Mutating a nanobody against a bacterial DUF3363 domain-containing protein

The target was a bacterial DUF3363 domain-containing protein, possibly a single domain of it.

Target sequence: MALRPCNRELAQAAKDIAADTGLAHRPVADGQRVAGIYRRSVMLASGRYTMLDDGMGFSLVPWKPVIEQRLGQQLAATVRGGGVSWEIGRQRGPAVG

Starting nanobody, numbered sequentially: EVQLVESGGGLVQPGGSLRLSCTTSTSLDFIYLMGWYRQAPGKQRELVASINLAGNTAYADSMKGRFTISRDNARNTVFLEMNNLTTEDTAVYYCNAKLAVGRGSLEDYWGQGTQVTVSS

Computed backbone of the complex, before any changes:
Amino acid sequence: MALRPCNRELAQAAKDIAADTGLAHRPVADGQRVAGIYRRSVMLASGRYTMLDDGMGFSLVPWKPVIEQRLGQQLAATVRGGGVSWEIGRQRGPAVG
Amino acid sequence: EVQLVESGGGLVQPGGSLRLSCTTSTSLDFIYLMGWYRQAPGKQRELVASINLAGNTAYADSMKGRFTISRDNARNTVFLEMNNLTTEDTAVYYCNAKLAVGRGSLEDYWGQGTQVTVSS
């Protein structure tokens, strides 16, 4: 129940993408961190969604203007409460490695 | 260029277990997707398990419940724990790393492979 609009709309978009790409849809749970290549976006009545291709399938994640110029790049996000927090940066912050 | 070094392969009896390791030359945080593949003689290379930057995993249906992929970021290492092995699991196992290089493209890096032989 992550979406305010009808789940049919998002489910249909997922089916269309799966048929077009051959990738399995991997639904995103609340609070889940997801990562993948930003392949495309889709405009639904409920808003714009991002297709992240993680090599094992794809997830649909709410789009935000901060990723407008990142088509084709690896991105990561956490989906919570119907919103999204995109991890953006050319360099990692305080880097681990 | 990313270098991958597999280890842990060998000869094991049916029903046995092995743990494969793949150590990378770069931080796992830079790698979009790590995976284990295998190739038996005369067969196509097939995916066994994958783990992505976020820690999400996927397994081929035939390996479900028997194989576990995991990662240790501090050691730049990805593991494949294989249990209840059968002769059908005999293959060369390859570690794969995929890095995003822009515009949706990926670069694949492969290890040398490690032989797993399941034989009584």

All structures and binding effects here were predicted by computation, not measured in a laboratory.

The first mutant was G102N, in CDR3, where Gly102 had grazed the target's Gly72. With G102N in place, the binder was predicted to bind better. Asn102 made no steady contact, but the binder's Asn52 gained a hydrogen bond to the backbone of target Asp54, and its Val101 packed against target Val96. The benefit was probably indirect, perhaps through a change in loop shape. This mutant became the incumbent, the best design so far and the base for further mutations.

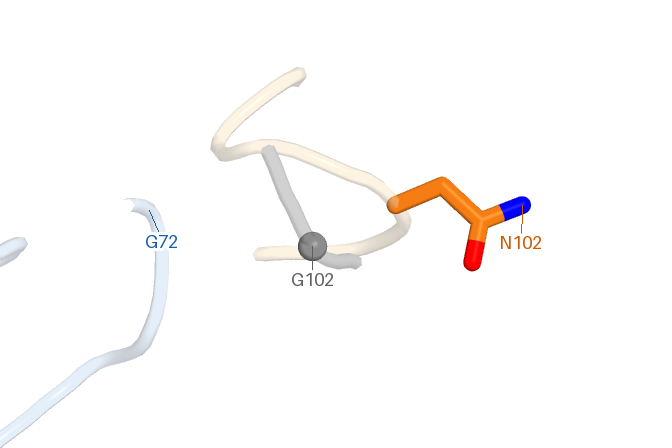
G102N near target Gly72, with the old side chain in gray, the new one in orange and target residues in blue. In every panel, a dashed line is a polar contact in that particular model; the discussion ignores those that don't recur across predictions.

Next came D29N/T57L/G104D. Asp29 in CDR1 had brushed the target's Gln74 and Arg90, and Thr57 in CDR2 its Met56. The backbone of Gly104 in CDR3 had hydrogen-bonded to target Arg39 and the backbone of Gly72. Predicted affinity was greatly reduced, and no reliable binding arrangement emerged. A side chain at 104 may have disturbed those backbone bonds, though the three mutations could not be separated.

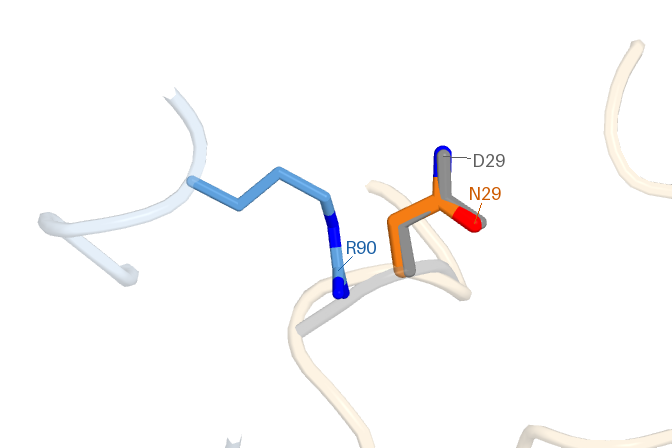
D29N near target Arg90, with the mutant laid onto the earlier pose.

D29P/A58K/G104Y replaced Asp29 and Gly104 again, along with Ala58 in CDR2, which had packed against target Met56. The computed change in binding was a large decrease, with no dependable placement on the target. Proline restricts a backbone and tyrosine needs far more room than glycine, so either loop could have been distorted.

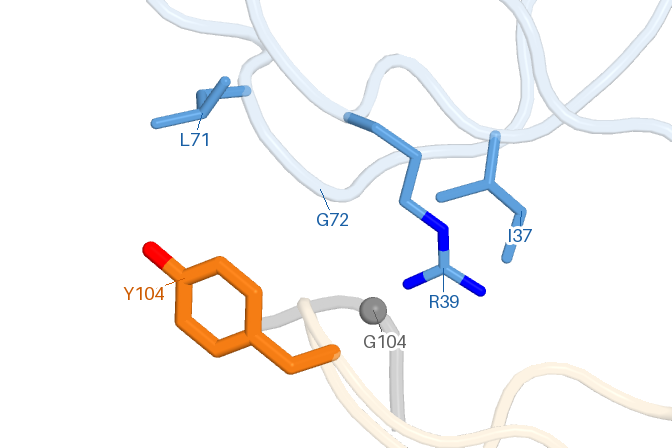
G104Y with target Ile37, Arg39, Leu71 and Gly72.

In L33Y/S50F/L53D, Leu33 of CDR1 had lightly touched the target's Asp54, Gly55 and Met56. In CDR2, Ser50 had grazed target Met56, and Leu53 had packed on target Ala35 and Gln74. I read the prediction as a large loss for binding. The complex was too uncertain to interpret, but crowding by two aromatic rings and a charge in place of nonpolar packing were both possible causes.

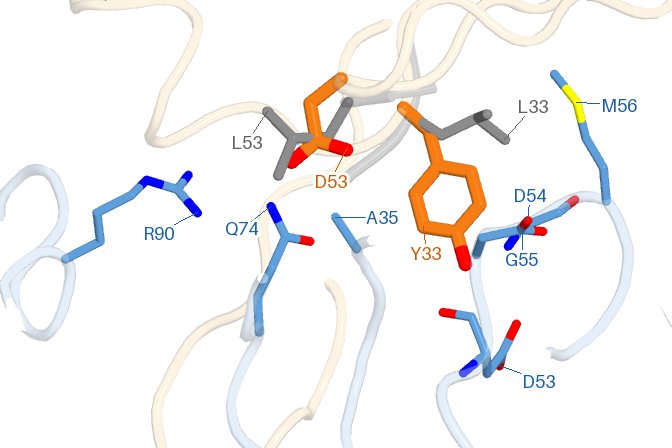
L33Y and L53D laid onto the earlier pose, near target Ala35, Asp53 through Met56, Gln74 and Arg90.

N52D/L106H/Y109S followed. Asn52 in CDR2 had bonded to the backbone of target Asp54 and packed on Met56, while Leu106 and Tyr109 in CDR3 had skimmed target Ile37 and Val96, respectively. Modeled engagement of the target waned sharply, leaving no trustworthy pose. Aspartate lacks asparagine's hydrogen-bond donor and could have been repelled by Asp54, although the other mutations may have contributed.

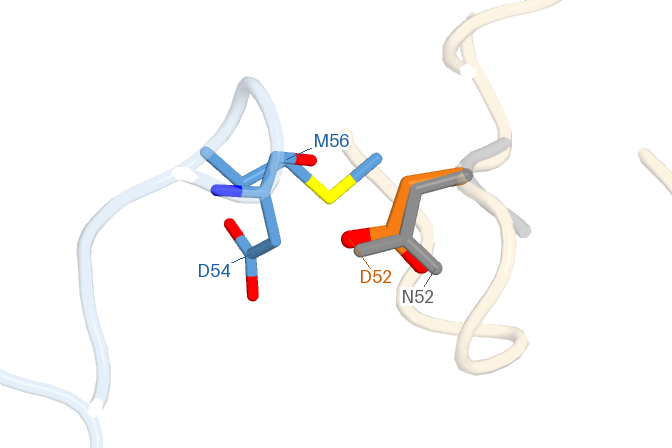
N52D laid onto the earlier pose, beside target Asp54 and Met56.

L53K changed only the leucine that had rested on the target's Ala35 and Gln74. When it was modeled, the complex was strongly destabilized and had no convincing geometry. A charged side chain presumably suited this packing site poorly, which would also fit the earlier mutant containing L53D.

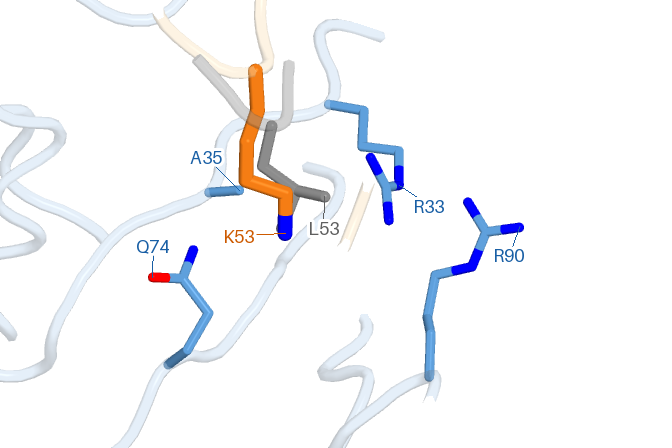
L53K with target Arg33, Ala35, Gln74 and Arg90.

Y32E replaced a CDR1 tyrosine that had packed on the target's Ile37, Asp53, Asp54 and Gly55, hydrogen-bonding to Asp53 and the backbone of Gly55. This binder was expected to bind far worse, and it could not be placed with confidence. Glutamate likely gave up nonpolar packing while bringing a negative charge up to two aspartates.

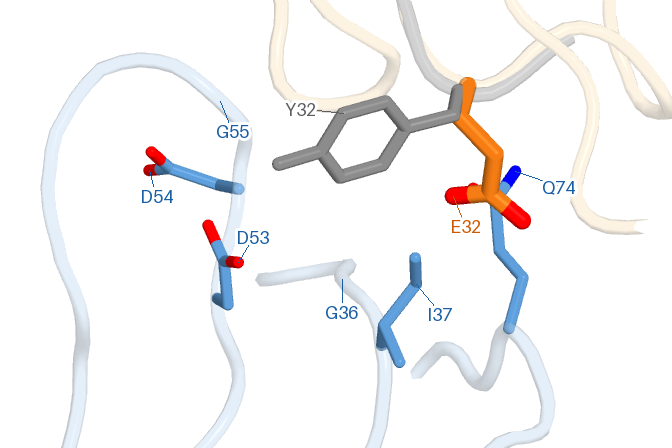
Y32E laid onto the earlier pose, among target Gly36, Ile37, Asp53, Asp54, Gly55 and Gln74.

D29S/R103K/L106F altered three light contacts: Asp29 with target Gln74 and Arg90, Arg103 of CDR3 with target Gly72, and Leu106 with target Ile37. Computed affinity fell steeply, and no credible complex formed. Such faint contacts did not explain the result. Every mutant changing Asp29 or Leu106 had fared badly, but neither position had been changed alone.

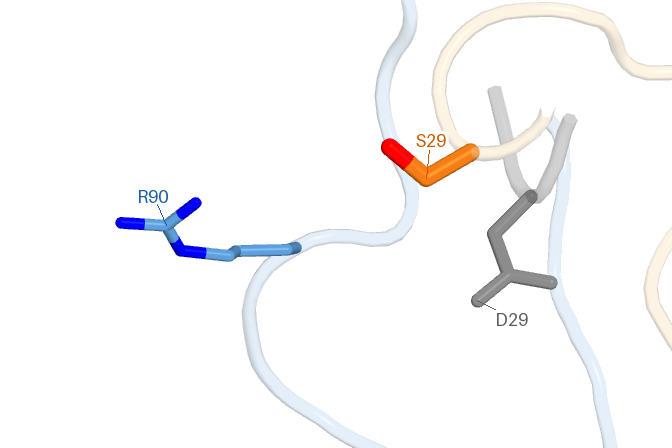
D29S near target Arg90.

L33Q replaced the leucine lying loosely against the target's Asp54, Gly55 and Met56. The predicted change was a large decrease in binding, with the pose left unresolved. Glutamine's longer reach may have put its amide in an awkward place, though the old contacts gave little evidence.

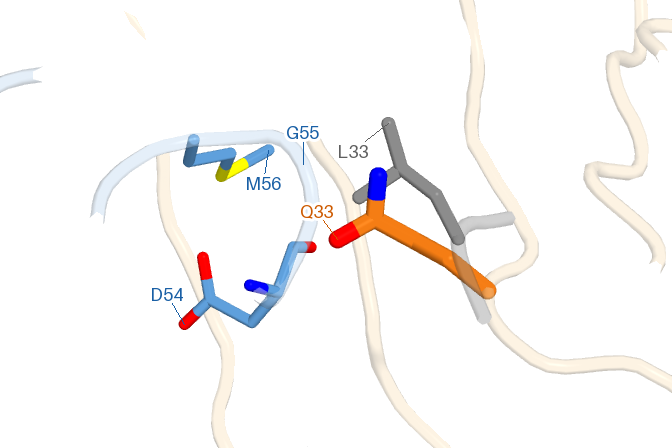
L33Q beside target Asp54, Gly55 and Met56.

N52I removed the amide of the residue that had bonded to target Asp54 and packed on Met56. As I saw it, this was a large predicted loss for binding, again without a reliable pose. Isoleucine's branched side chain cannot hydrogen-bond, and it probably fitted poorly next to the aspartate.

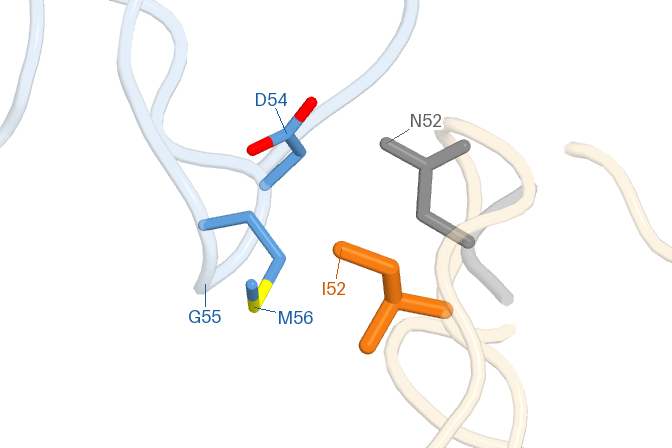
N52I laid onto the earlier pose, beside target Asp54, Gly55 and Met56.

T26V changed a CDR1 threonine that had packed on target Pro94. Predicted engagement persisted about unchanged. Val26 packed on target Arg92 instead, so a similarly sized side chain apparently traded one contact for another. The incumbent stayed.

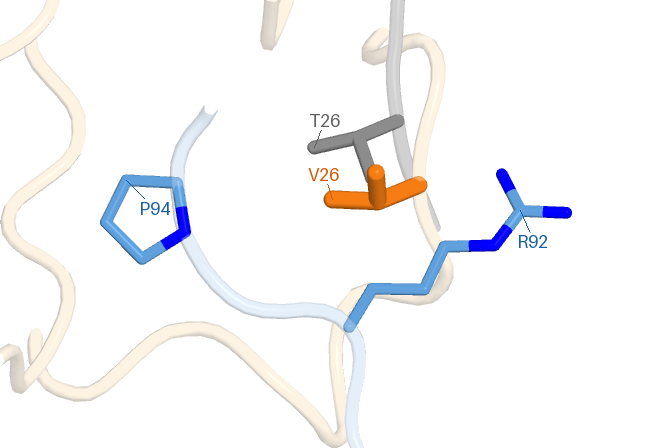
T26V with target Arg92 and Pro94.

F30Y added a hydroxyl to the CDR1 ring that had lain on the target's Arg92, Gly93 and Pro94. When F30Y was modeled, the complex was greatly stabilized. Tyr30 packed on target Gln91, Gly93 and Pro94. The binder's Tyr32 gained packing on target Gly36 and a hydrogen bond to the backbone of Asp53, and its Leu33 settled on target Gly55. The Asn52 bond and Val101 packing gained with G102N disappeared. The new hydroxyl showed no hydrogen bond, so better seating of CDR1 as a whole seemed the likelier reason. G102N/F30Y became the incumbent.

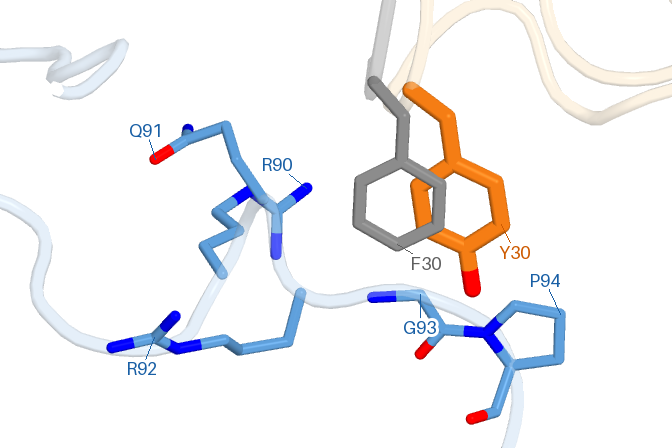
F30Y against the target stretch from Arg90 to Pro94.

S50N replaced a serine that by now packed on target Met56. With it in place, the binder was predicted to bind about the same. Asn50 kept that packing, and the binder's Asn52 gained a hydrogen bond to target Asp54 without evident benefit. The site seemed to tolerate either small polar residue, and the mutation was not kept.

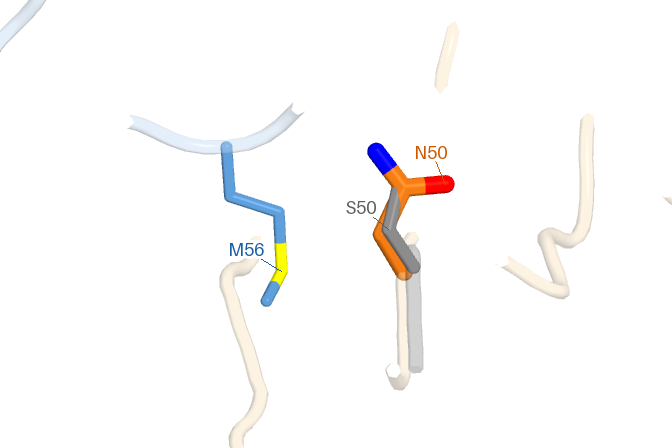
S50N beside target Met56.

A58D changed the alanine packed against target Met56. Modeled affinity was reduced. The pose shifted and Asp58 only grazed the methionine. The binder's Asn52 gained packing and hydrogen bonds with target Asp54, but its Tyr32 lost packing on target Gly36 and Gln74 and the bond to the Asp53 backbone. A carboxylate was probably a poor neighbor for methionine, and the shift seemed to cost CDR1 more than CDR2 gained.

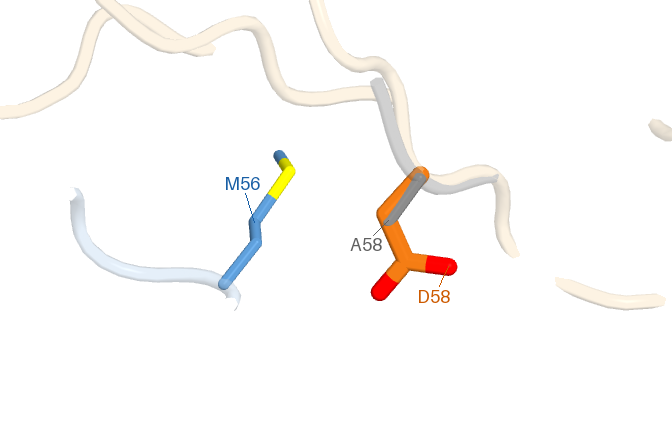
A58D beside target Met56, with the old binder laid onto the new pose.

A58K put the opposite charge at the same Met56 contact, this time with no accompanying mutations. The computed change in binding was a decrease. Lys58 still packed on the methionine, and the binder's Asn52 and Asn56 gained hydrogen bonds to the target's Asp54 backbone and Arg26, respectively. However, Tyr32 lost the same contacts as with A58D. A larger, charged residue of either sign apparently unsettled CDR1, and Ala58 stayed.

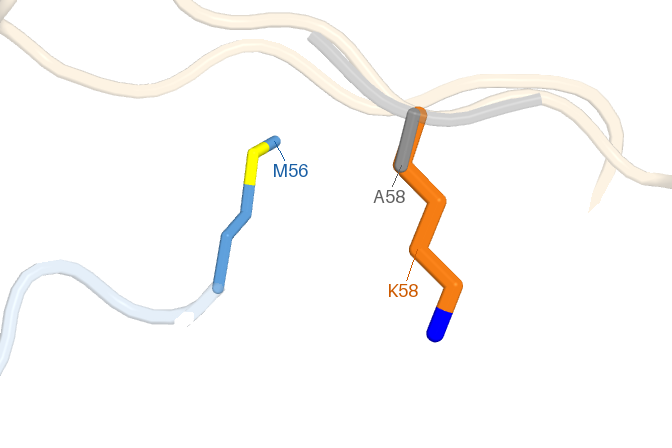
A58K beside target Met56, with the old binder laid onto the new pose.

N52R replaced Asn52, which in the incumbent packed on target Met56. I took the prediction as a large loss for binding, and no dependable pose appeared. Arginine might have paired with target Asp54 but was probably too long. Together with the aspartate and isoleucine results, this suggested a need for a compact, neutral, polar side chain.

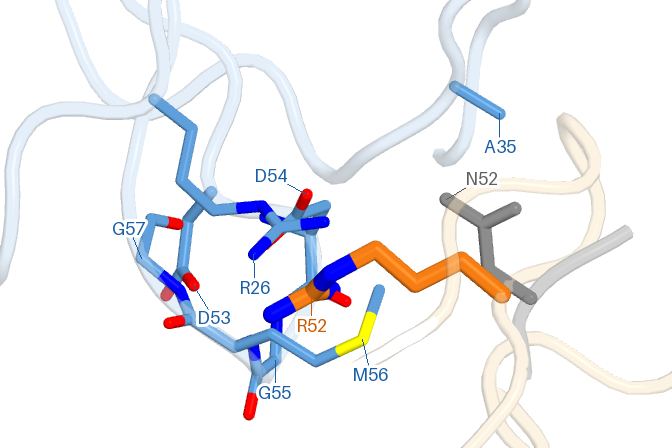
N52R laid onto the earlier pose, near target Arg26, Ala35 and Asp53 through Gly57.

Y32L/L33N/V101G changed CDR1 and CDR3 together. Tyr32 had packed on the target's Gly36, Ile37, Asp53 through Gly55 and Gln74, with hydrogen bonds to Asp53 and Gly55. Leu33 had packed on target Gly55 and Met56, and Val101 had held no steady contact. Predicted engagement intensified, and this mutant became the incumbent.

Leu32 lacked the tyrosine's hydrogen bonds but still packed on target Gly36, Ile37, Asp54 and Gln74. Asn33 bonded to both the side chain and backbone of target Asp54, while Gly101 made no lasting contact. The binder's Asn52 also bonded to Asp54, and its Ala54 gained packing on target Ala35. Framework Leu47 packed on target Met56 as Asn52 and Ala58 left it, and the binder's Thr57 lost a backbone bond to target Arg26. Asparagine may have succeeded where glutamine had not because it is shorter, or because Leu32 made room. No single mutation could be credited.

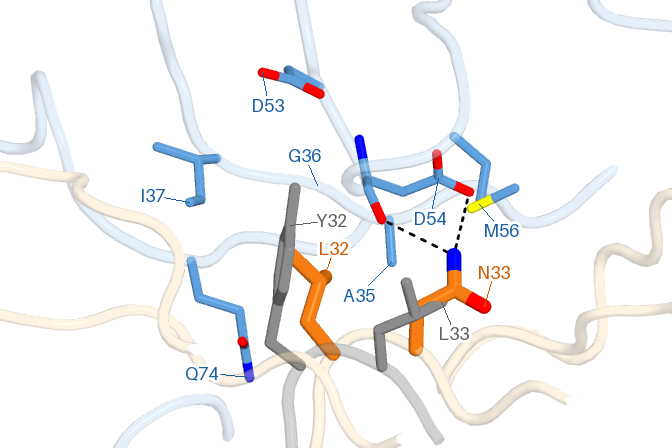
Y32L and L33N among target Ala35, Gly36, Ile37, Asp53, Asp54, Met56 and Gln74.

The best design overall was therefore F30Y/Y32L/L33N/V101G/G102N. It was predicted to bind far better than the starting nanobody, with moderate confidence in the modeled interface.

Final sequence: EVQLVESGGGLVQPGGSLRLSCTTSTSLDYILNMGWYRQAPGKQRELVASINLAGNTAYADSMKGRFTISRDNARNTVFLEMNNLTTEDTAVYYCNAKLAGNRGSLEDYWGQGTQVTVSS

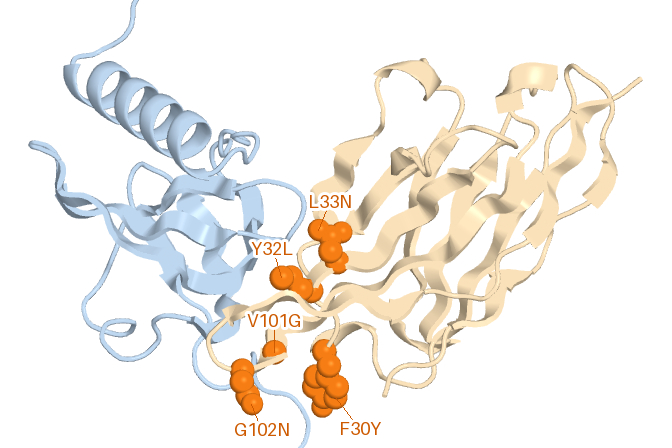
The whole final complex, with the target in pale blue, the binder in pale orange and side chains that differ from the start as orange spheres.

For this target, the predictions favored uncharged side chains that packed against its strands and offered hydrogen bonds to its Asp54 loop. In CDR1, they favored tyrosine at 30 against target Arg92 through Pro94, and leucine or tyrosine at 32 over target Gly36, Ile37 and Gln74. Target Asp54 was best met by asparagines at binder positions 33 and 52, the former seen only alongside Leu32 and Gly101. The binder's Leu53 and Ala54 covered the target strand from Arg33 to Ala35, while its Leu47 and a small residue at 50 flanked target Met56. In CDR3, asparagine was preferred to glycine at 102, Ala100 and Leu106 packed on target Ile37, and the Gly104 backbone bonded to target Arg39.

The predictions argued against glutamate at 32, charged residues at 53 or 58, glutamine at 33 beside Tyr32, and each replacement tried for Asn52. Changes to Asp29, Gly104 and Leu106 warranted caution, though they were tested only in combinations. Extra hydrogen bonds elsewhere did not improve predicted binding when CDR1 lost its packing.